User: The target is a JAB domain-containing protein from Sphingobium.

Target sequence: MVAGMRNPASLQLLVLDDEWRPLHRLHADHDWRRTMDALLRWDSRWLAIEQRRTGGLLPHWADIRLTRVLSKRLRPMEIGLADHVIHSGQGRFSFREAGLL

Starting nanobody sequence: EVQLVESGGGLVQAGGSLRLSCAASGFILNILLMGWYRQAPGKQRVVVASILDDGAIIYANSVKGRFTISRDNAKNTVYLQMNSLKPEDTAVYYCARIFEGGERLAFSWGQGTQVTVSS

The two are predicted to dock like this:
Amino acid sequence: MVAGMRNPASLQLLVLDDEWRPLHRLHADHDWRRTMDALLRWDSRWLAIEQRRTGGLLPHWADIRLTRVLSKRLRPMEIGLADHVIHSGQGRFSFREAGLL
Amino acid sequence: EVQLVESGGGLVQAGGSLRLSCAASGFILNILLMGWYRQAPGKQRVVVASILDDGAIIYANSVKGRFTISRDNAKNTVYLQMNSLKPEDTAVYYCARIFEGGERLAFSWGQGTQVTVSS
């Protein structure tokens, strides 16, 4: 996907393989049913949240809440949340690297 | 402003133990995370262990079973008990807190304490 096409989407879910390589991207406006269908279609056990914004790298409380809600919904299905990554300018913030996952 | 001061680093033989302390001064509201991080020479700083505000504790795989993070809220202090130390644990160890800085979260970092594990 080219960089210019990322500008219309501010938040994506990534369906990952067992080595955390991207298999499929879902826009945040997809409902939960589409996310589960994608996980089943690719026989995937891993998701990541990828988020792009201007104004700063550090998370808001809403970002923390999103990660926690998603993790709790995924846990009973034995699906892991590999990371939540925020991009801003040339920088990135990883929840996993920060110790939040 | 919050100041974090690490202590307890030093030189230790492989197989030995050290206990790091991180004392905080100043007022912090809504602390999300208290954690320990380390930076080996020539490498990036990486997370070692963290305690989240909901009580969850997360360890890096390389230290599980050997390191224990804990806190004493009365003393405003976080500890890292490091057992069965290995030469690859040699690094500068930093404590940090993630807390509410308005709508965005903010980090506060300590100055670091050197841990050296000799073979």

Nothing here comes from an experiment; structures and effects on binding are all computed predictions.

The first candidate has F to Y at position 107, numbering sequentially along the chain. What happens?

Expert: The binder's F107, in CDR3, rests against the target's F93. Tyrosine is predicted to weaken binding greatly, and no reliable bound arrangement emerges. Its added hydroxyl may be hard to accommodate in this nonpolar contact. The starting design remains the running best.

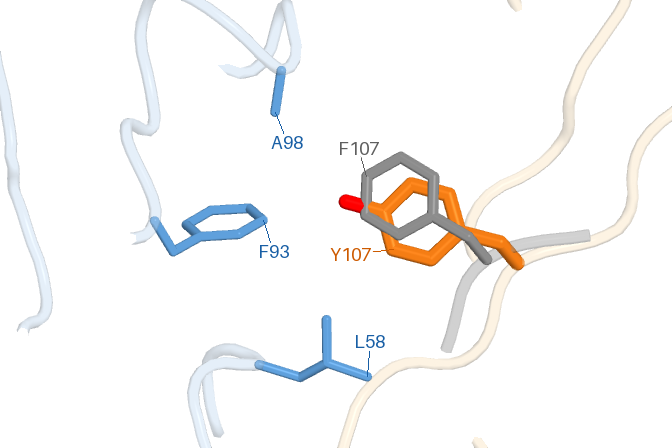
F to Y at position 107, with the old side chain gray, the new one orange, and target L58, F93 and A98 blue. Dashes in these pictures mark polar contacts in a single prediction; the text goes by what most predictions agree on, which may be fewer bonds.

User: What about E to F at position 100?

Expert: E100, also in CDR3, lies against the target's W61. This candidate is expected to be a stronger binder and becomes the running best. F100 touches both H60 and W61 of the target, although the binder's L32 loses contact with W61, and its L105 with target W61 and I64. An aromatic ring probably suits these target rings better than a carboxylate does.

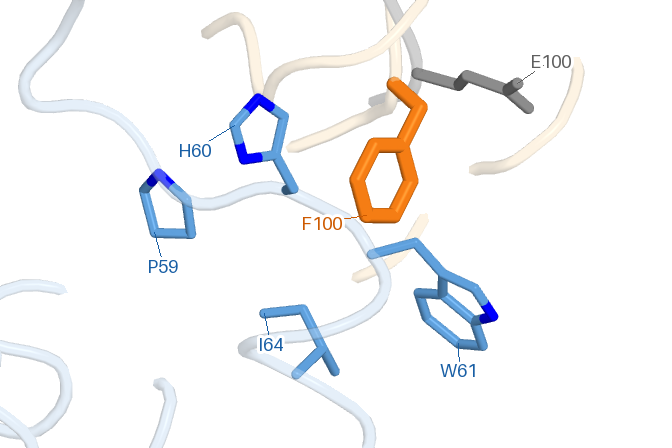
E to F at position 100, beside target P59, H60, W61 and I64.

User: And R to P at position 104?

Expert: R104 in CDR3 hydrogen-bonds to the target's H60 and the backbone of its G55 and L58, and touches G56 and H60. It also sits near the target's R53, another positive charge. Proline is predicted to be advantageous and is carried forward alongside F100.

P104 lies against target L58 and H60. Elsewhere, binder I98 gains contact with target L100, while binder D54 loses a salt bridge to target R68. Removing the charge repulsion and stiffening the loop may outweigh the lost polar contacts.

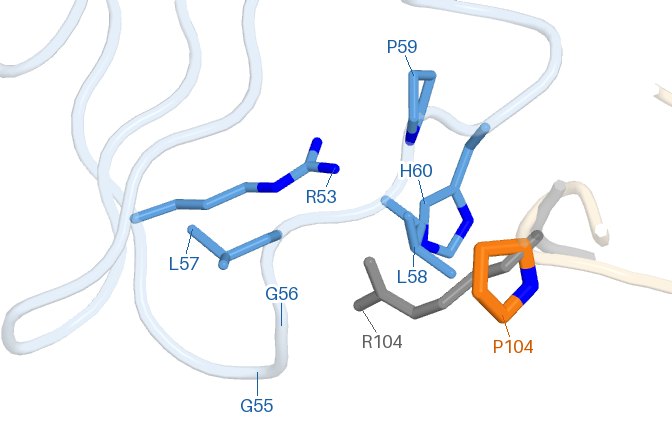
R to P at position 104, with target residues including R53, G55, L58 and H60.

User: How does E to D at position 103 fare?

Expert: E103 in CDR3 touches the target's H60 and W61, hydrogen-bonding to H60 and to the W61 backbone. The candidate ranks lower than the running best, so glutamate stays. D103 keeps the hydrogen bonds but no longer rests against W61, and binder I98 loses target L100. The shorter side chain seems to reach its polar partners at the expense of a close fit.

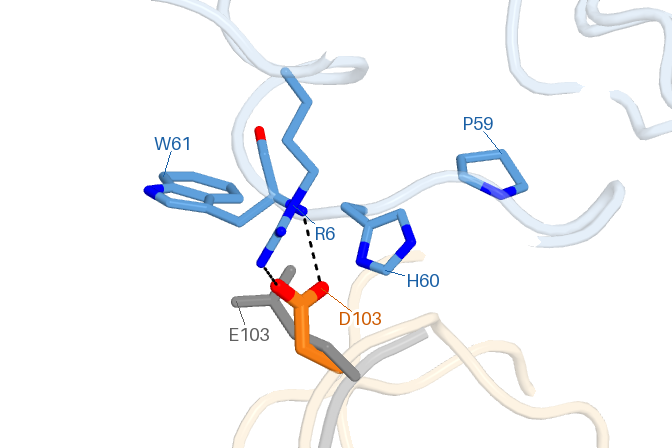
E to D at position 103, near target P59, H60 and W61.

User: What does L to I at position 105 do?

Expert: L105 in CDR3 touches the target's P59, and their backbones share a hydrogen bond. The mutation is predicted to be highly damaging and is dropped. The binder can no longer be placed with confidence. Isoleucine branches right beside the backbone, which could disturb the conformation that this hydrogen bond needs.

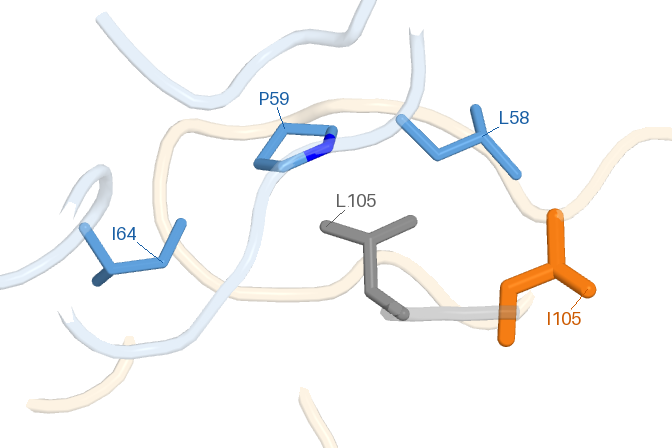
L to I at position 105, overlaid on the earlier design's pose, with target L58, P59 and I64.

User: And L to M at position 32?

Expert: L32 in CDR1 contacts the target's I64 and L100. With methionine, the candidate is expected to be a much weaker binder, and the running best stands. M32 keeps I64 and trades L100 for target W61. Meanwhile, binder Y37 and S50 lose their packing against target A98 and G99, respectively, so the longer side chain may shift the binder's seating.

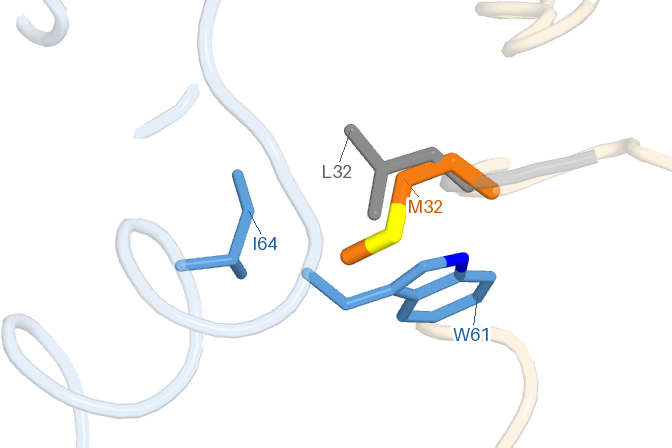
L to M at position 32, with the old binder overlaid on the new pose, beside target W61 and I64.

User: What happens with L to Y at position 33?

Expert: L33 in CDR1 sits against the target's G99 and L100. Tyrosine ranks far lower and is not kept. It yields no dependable model of the complex, perhaps because a large ring with a polar tip fits poorly against this target loop.

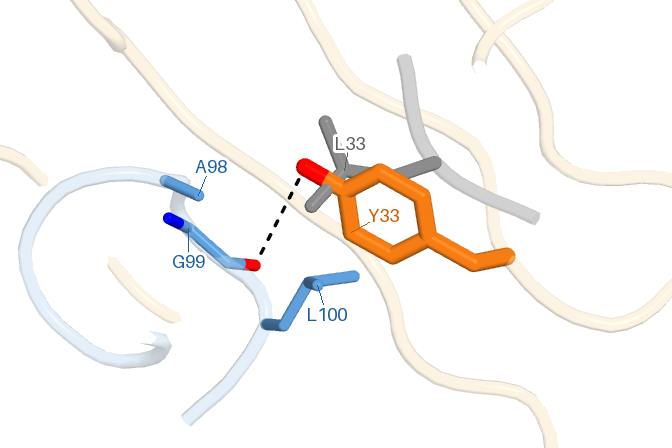
L to Y at position 33, near target A98, G99 and L100.

User: How about L to G at position 105?

Expert: The binder's L105 still has its side against the target's P59, along with the backbone hydrogen bond. Glycine is predicted to weaken binding sharply, so leucine stays. Where the binder sits becomes uncertain. Glycine's flexibility may leave the backbone too loose to pair with the target.

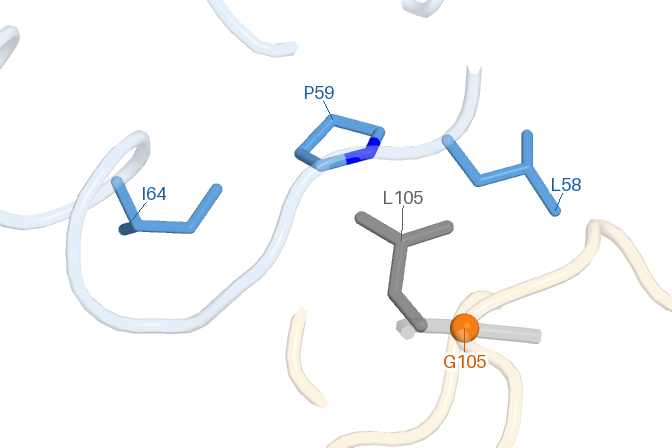
L to G at position 105, overlaid on the earlier design's pose, with target L58, P59 and I64.

User: And L to G at position 33?

Expert: This removes the binder side chain that covers target G99 and L100. A far weaker binder is expected, leaving the running best unchanged. No trustworthy pose is found. Taken with tyrosine, this suggests a space that must be filled, and by something of suitable shape.

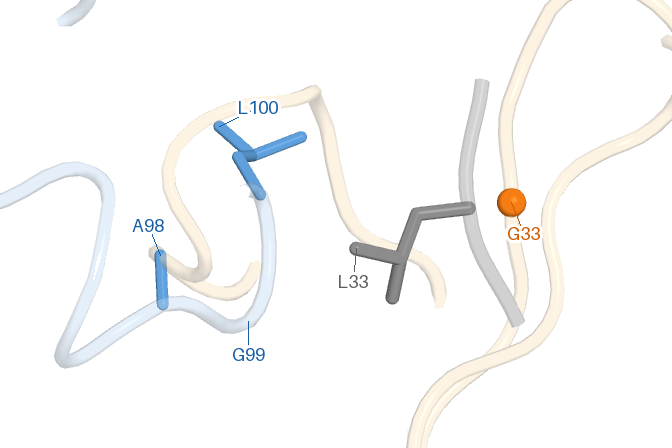
L to G at position 33, overlaid on the earlier design's pose, with target A98, G99 and L100.

User: What comes of E to V at position 103?

Expert: The binder's E103 engages target H60 and W61 through both packing and hydrogen bonds. Valine is predicted to be very damaging and is set aside. V103 makes no consistent contact with the target. Binder Y37 and I98 also lose their packing against target A98 and L100, and binder L105 loses its backbone bond to target P59. Valine's side chain cannot hydrogen-bond, and losing that anchor plausibly loosens the wider interface.

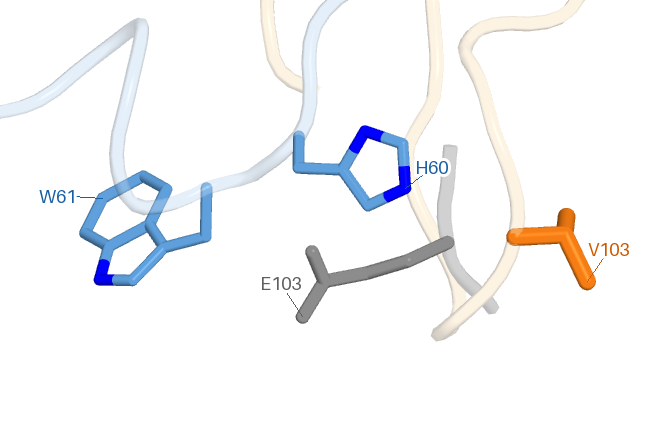
E to V at position 103, beside target H60 and W61.

User: What about F to Y at position 100?

Expert: In the running best, F100 touches the target's H60, W61 and I64. Tyrosine is predicted to be tolerated, ranking about the same, and phenylalanine is retained. Y100 contacts only W61, while binder F107 picks up target A98. An aromatic ring against W61 may be what matters most here.

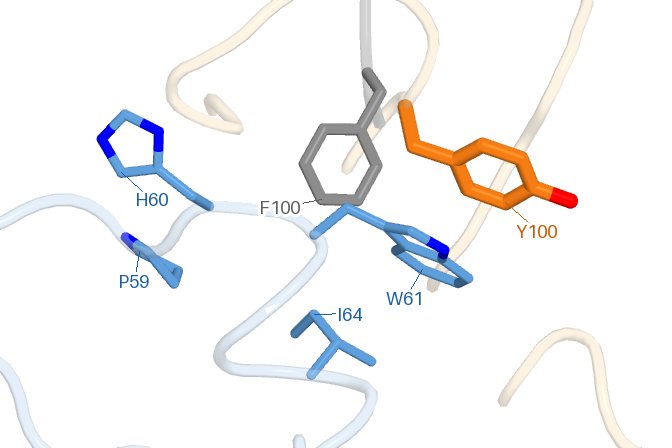
F to Y at position 100, with target P59, H60, W61 and I64.

User: How does L to I at position 32 fare?

Expert: The binder's L32 lies against target I64 and L100. Isoleucine is predicted to strengthen binding and joins F100 and P104 in the running best. I32 leaves those partners for the target's W61. Methionine also reaches W61, so that contact alone does not explain the gain. Possibly the more compact isoleucine gets there without disturbing binder Y37 and S50.

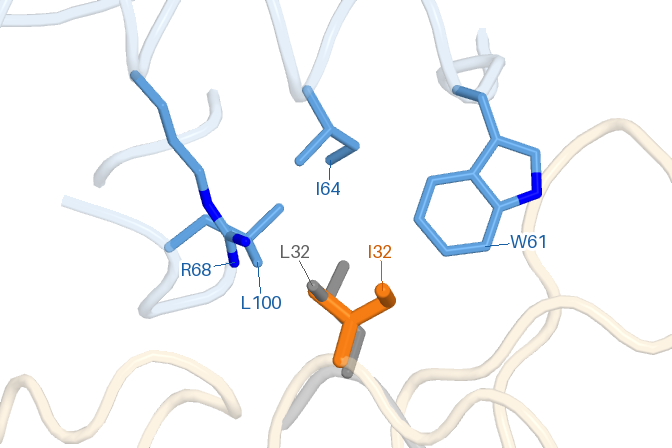
L to I at position 32, among target W61, I64, R68 and L100.

User: And L to A at position 105?

Expert: Binder L105 touches target P59 and pairs with its backbone. The candidate ranks about level with the running best, which keeps leucine. A105 preserves both interactions. Binder F107 gains target L58, while binder E103 loses its hydrogen bond to the target's W61 backbone. Given isoleucine and glycine, this position seems to depend more on backbone conformation than on side-chain bulk.

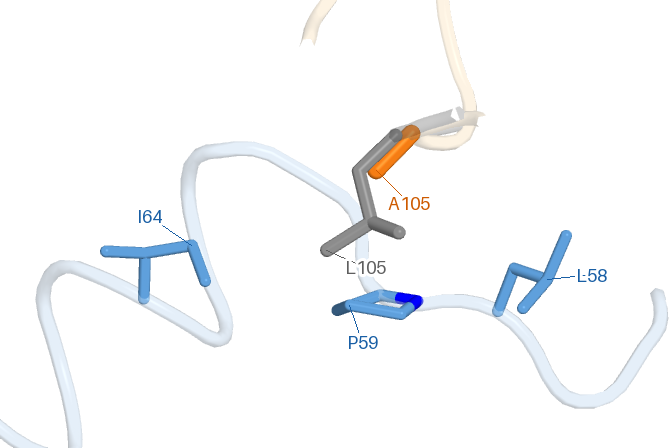
L to A at position 105, near target L58, P59 and I64.

User: What does L to T at position 33 do?

Expert: Binder L33 provides nonpolar contact with target G99 and L100. Threonine is predicted to weaken binding severely and is not adopted. The complex is too uncertain for its contacts to be read. Being shorter and more polar, threonine probably cannot cover the same surface.

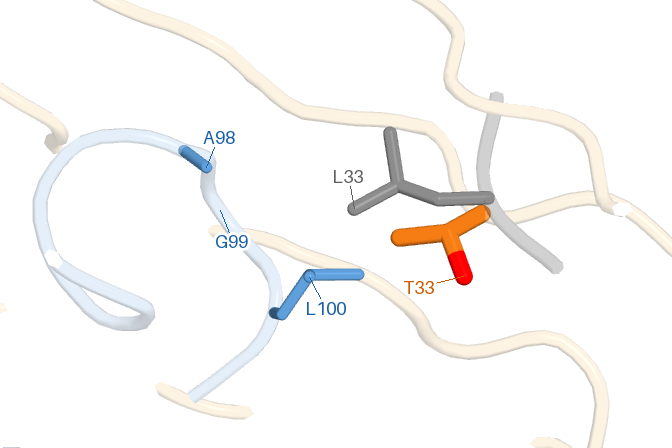
L to T at position 33, beside target A98, G99 and L100.

User: How about D to I at position 54?

Expert: In the running best, D54 in CDR2 forms a salt bridge with R68 on a target helix. The candidate ranks far lower, so aspartate stays. The prediction settles on no clear binding mode. A likely reason is that a hydrophobic side chain offers nothing to the arginine's positive charge.

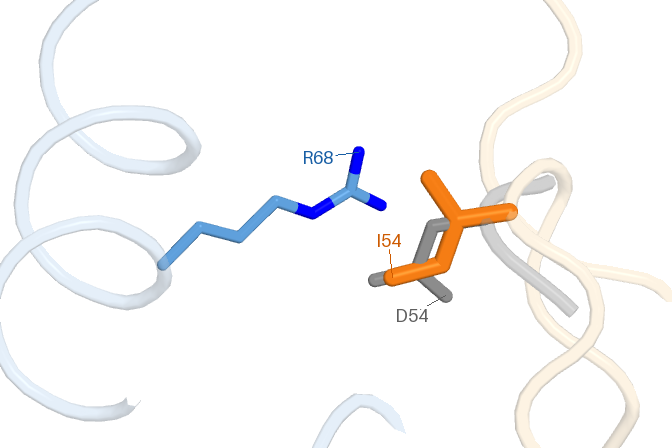
D to I at position 54, overlaid on the earlier design's pose, with target R68.

User: And E to R at position 103?

Expert: Binder E103 lies along target H60 and W61 and hydrogen-bonds to both. This candidate is expected to be a much weaker binder and is passed over. R103 finds no stable partner, and binder F100 loses target H60 and I64, although binder L105 gains I64. Arginine is longer, positive and a hydrogen-bond donor, so it presumably cannot replace glutamate as an acceptor.

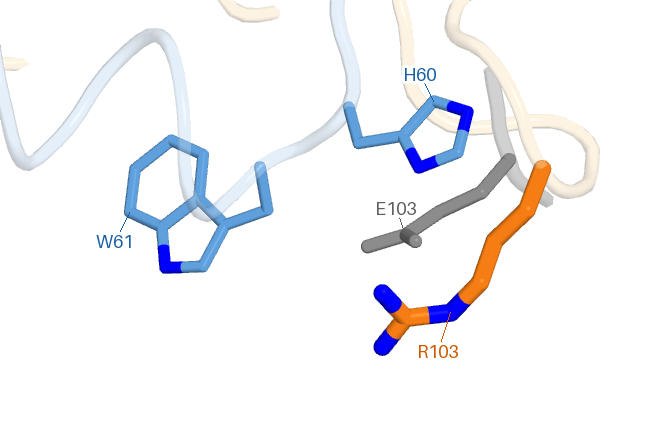
E to R at position 103, near target H60 and W61.

User: What happens with L to W at position 33?

Expert: The binder's leucine again starts against target G99 and L100. Tryptophan is predicted to be strongly damaging, and the running best holds. No convincing placement on the target emerges. The bulky indole is probably too large for a site that appears closely matched to leucine.

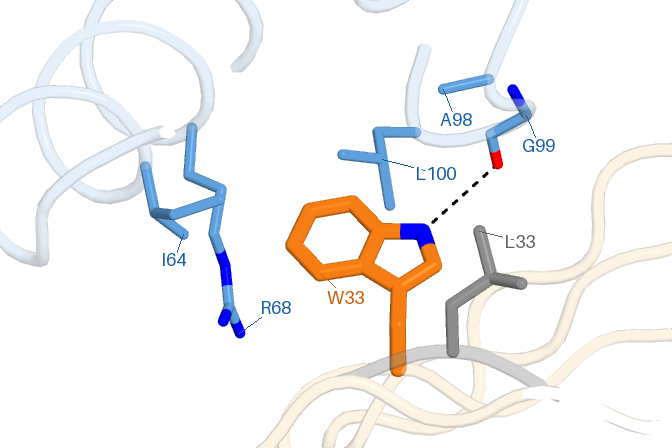
L to W at position 33, with target I64, R68, A98, G99 and L100.

User: Which design ranks highest overall?

Expert: It combines L to I at position 32, E to F at position 100 and R to P at position 104. It is expected to be a much stronger binder than the starting design, and its interface is modelled with confidence.

Final sequence: EVQLVESGGGLVQAGGSLRLSCAASGFILNIILMGWYRQAPGKQRVVVASILDDGAIIYANSVKGRFTISRDNAKNTVYLQMNSLKPEDTAVYYCARIFFGGEPLAFSWGQGTQVTVSS

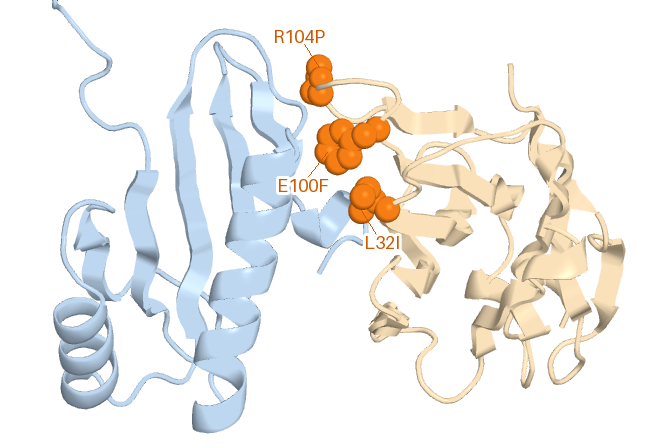
The whole final complex, with the target pale blue, the binder pale orange, and side chains that differ from the start as orange spheres.

User: What does this target want from a binder?

Expert: Around the target's L58 to W61, the predictions favor an aromatic ring at binder position 100, isoleucine at 32, proline at 104 and glutamate at 103, where both length and hydrogen bonding seem to count. Binder position 105 pairs with the backbone of target P59 and accepts leucine or alanine.

Along the target's A98 to L101, they favor leucine at binder position 33. Binder Y37 and S50 hydrogen-bond to that backbone, and binder V47, L52, I58 and I98 add nonpolar contacts, though no candidate varies these supporting residues. Binder D53 and D54 supply negative charge to target R68, and binder F107 sets a nonpolar ring against target F93.

On the binder, the predictions argue against bulky rings, glycine or threonine at 33, methionine at 32, isoleucine in place of the acid at 54, shortening or removing the acid at 103, isoleucine or glycine at 105, and tyrosine at 107. Even conservative mutations can carry a large predicted cost here, so shape deserves as much attention as chemical class.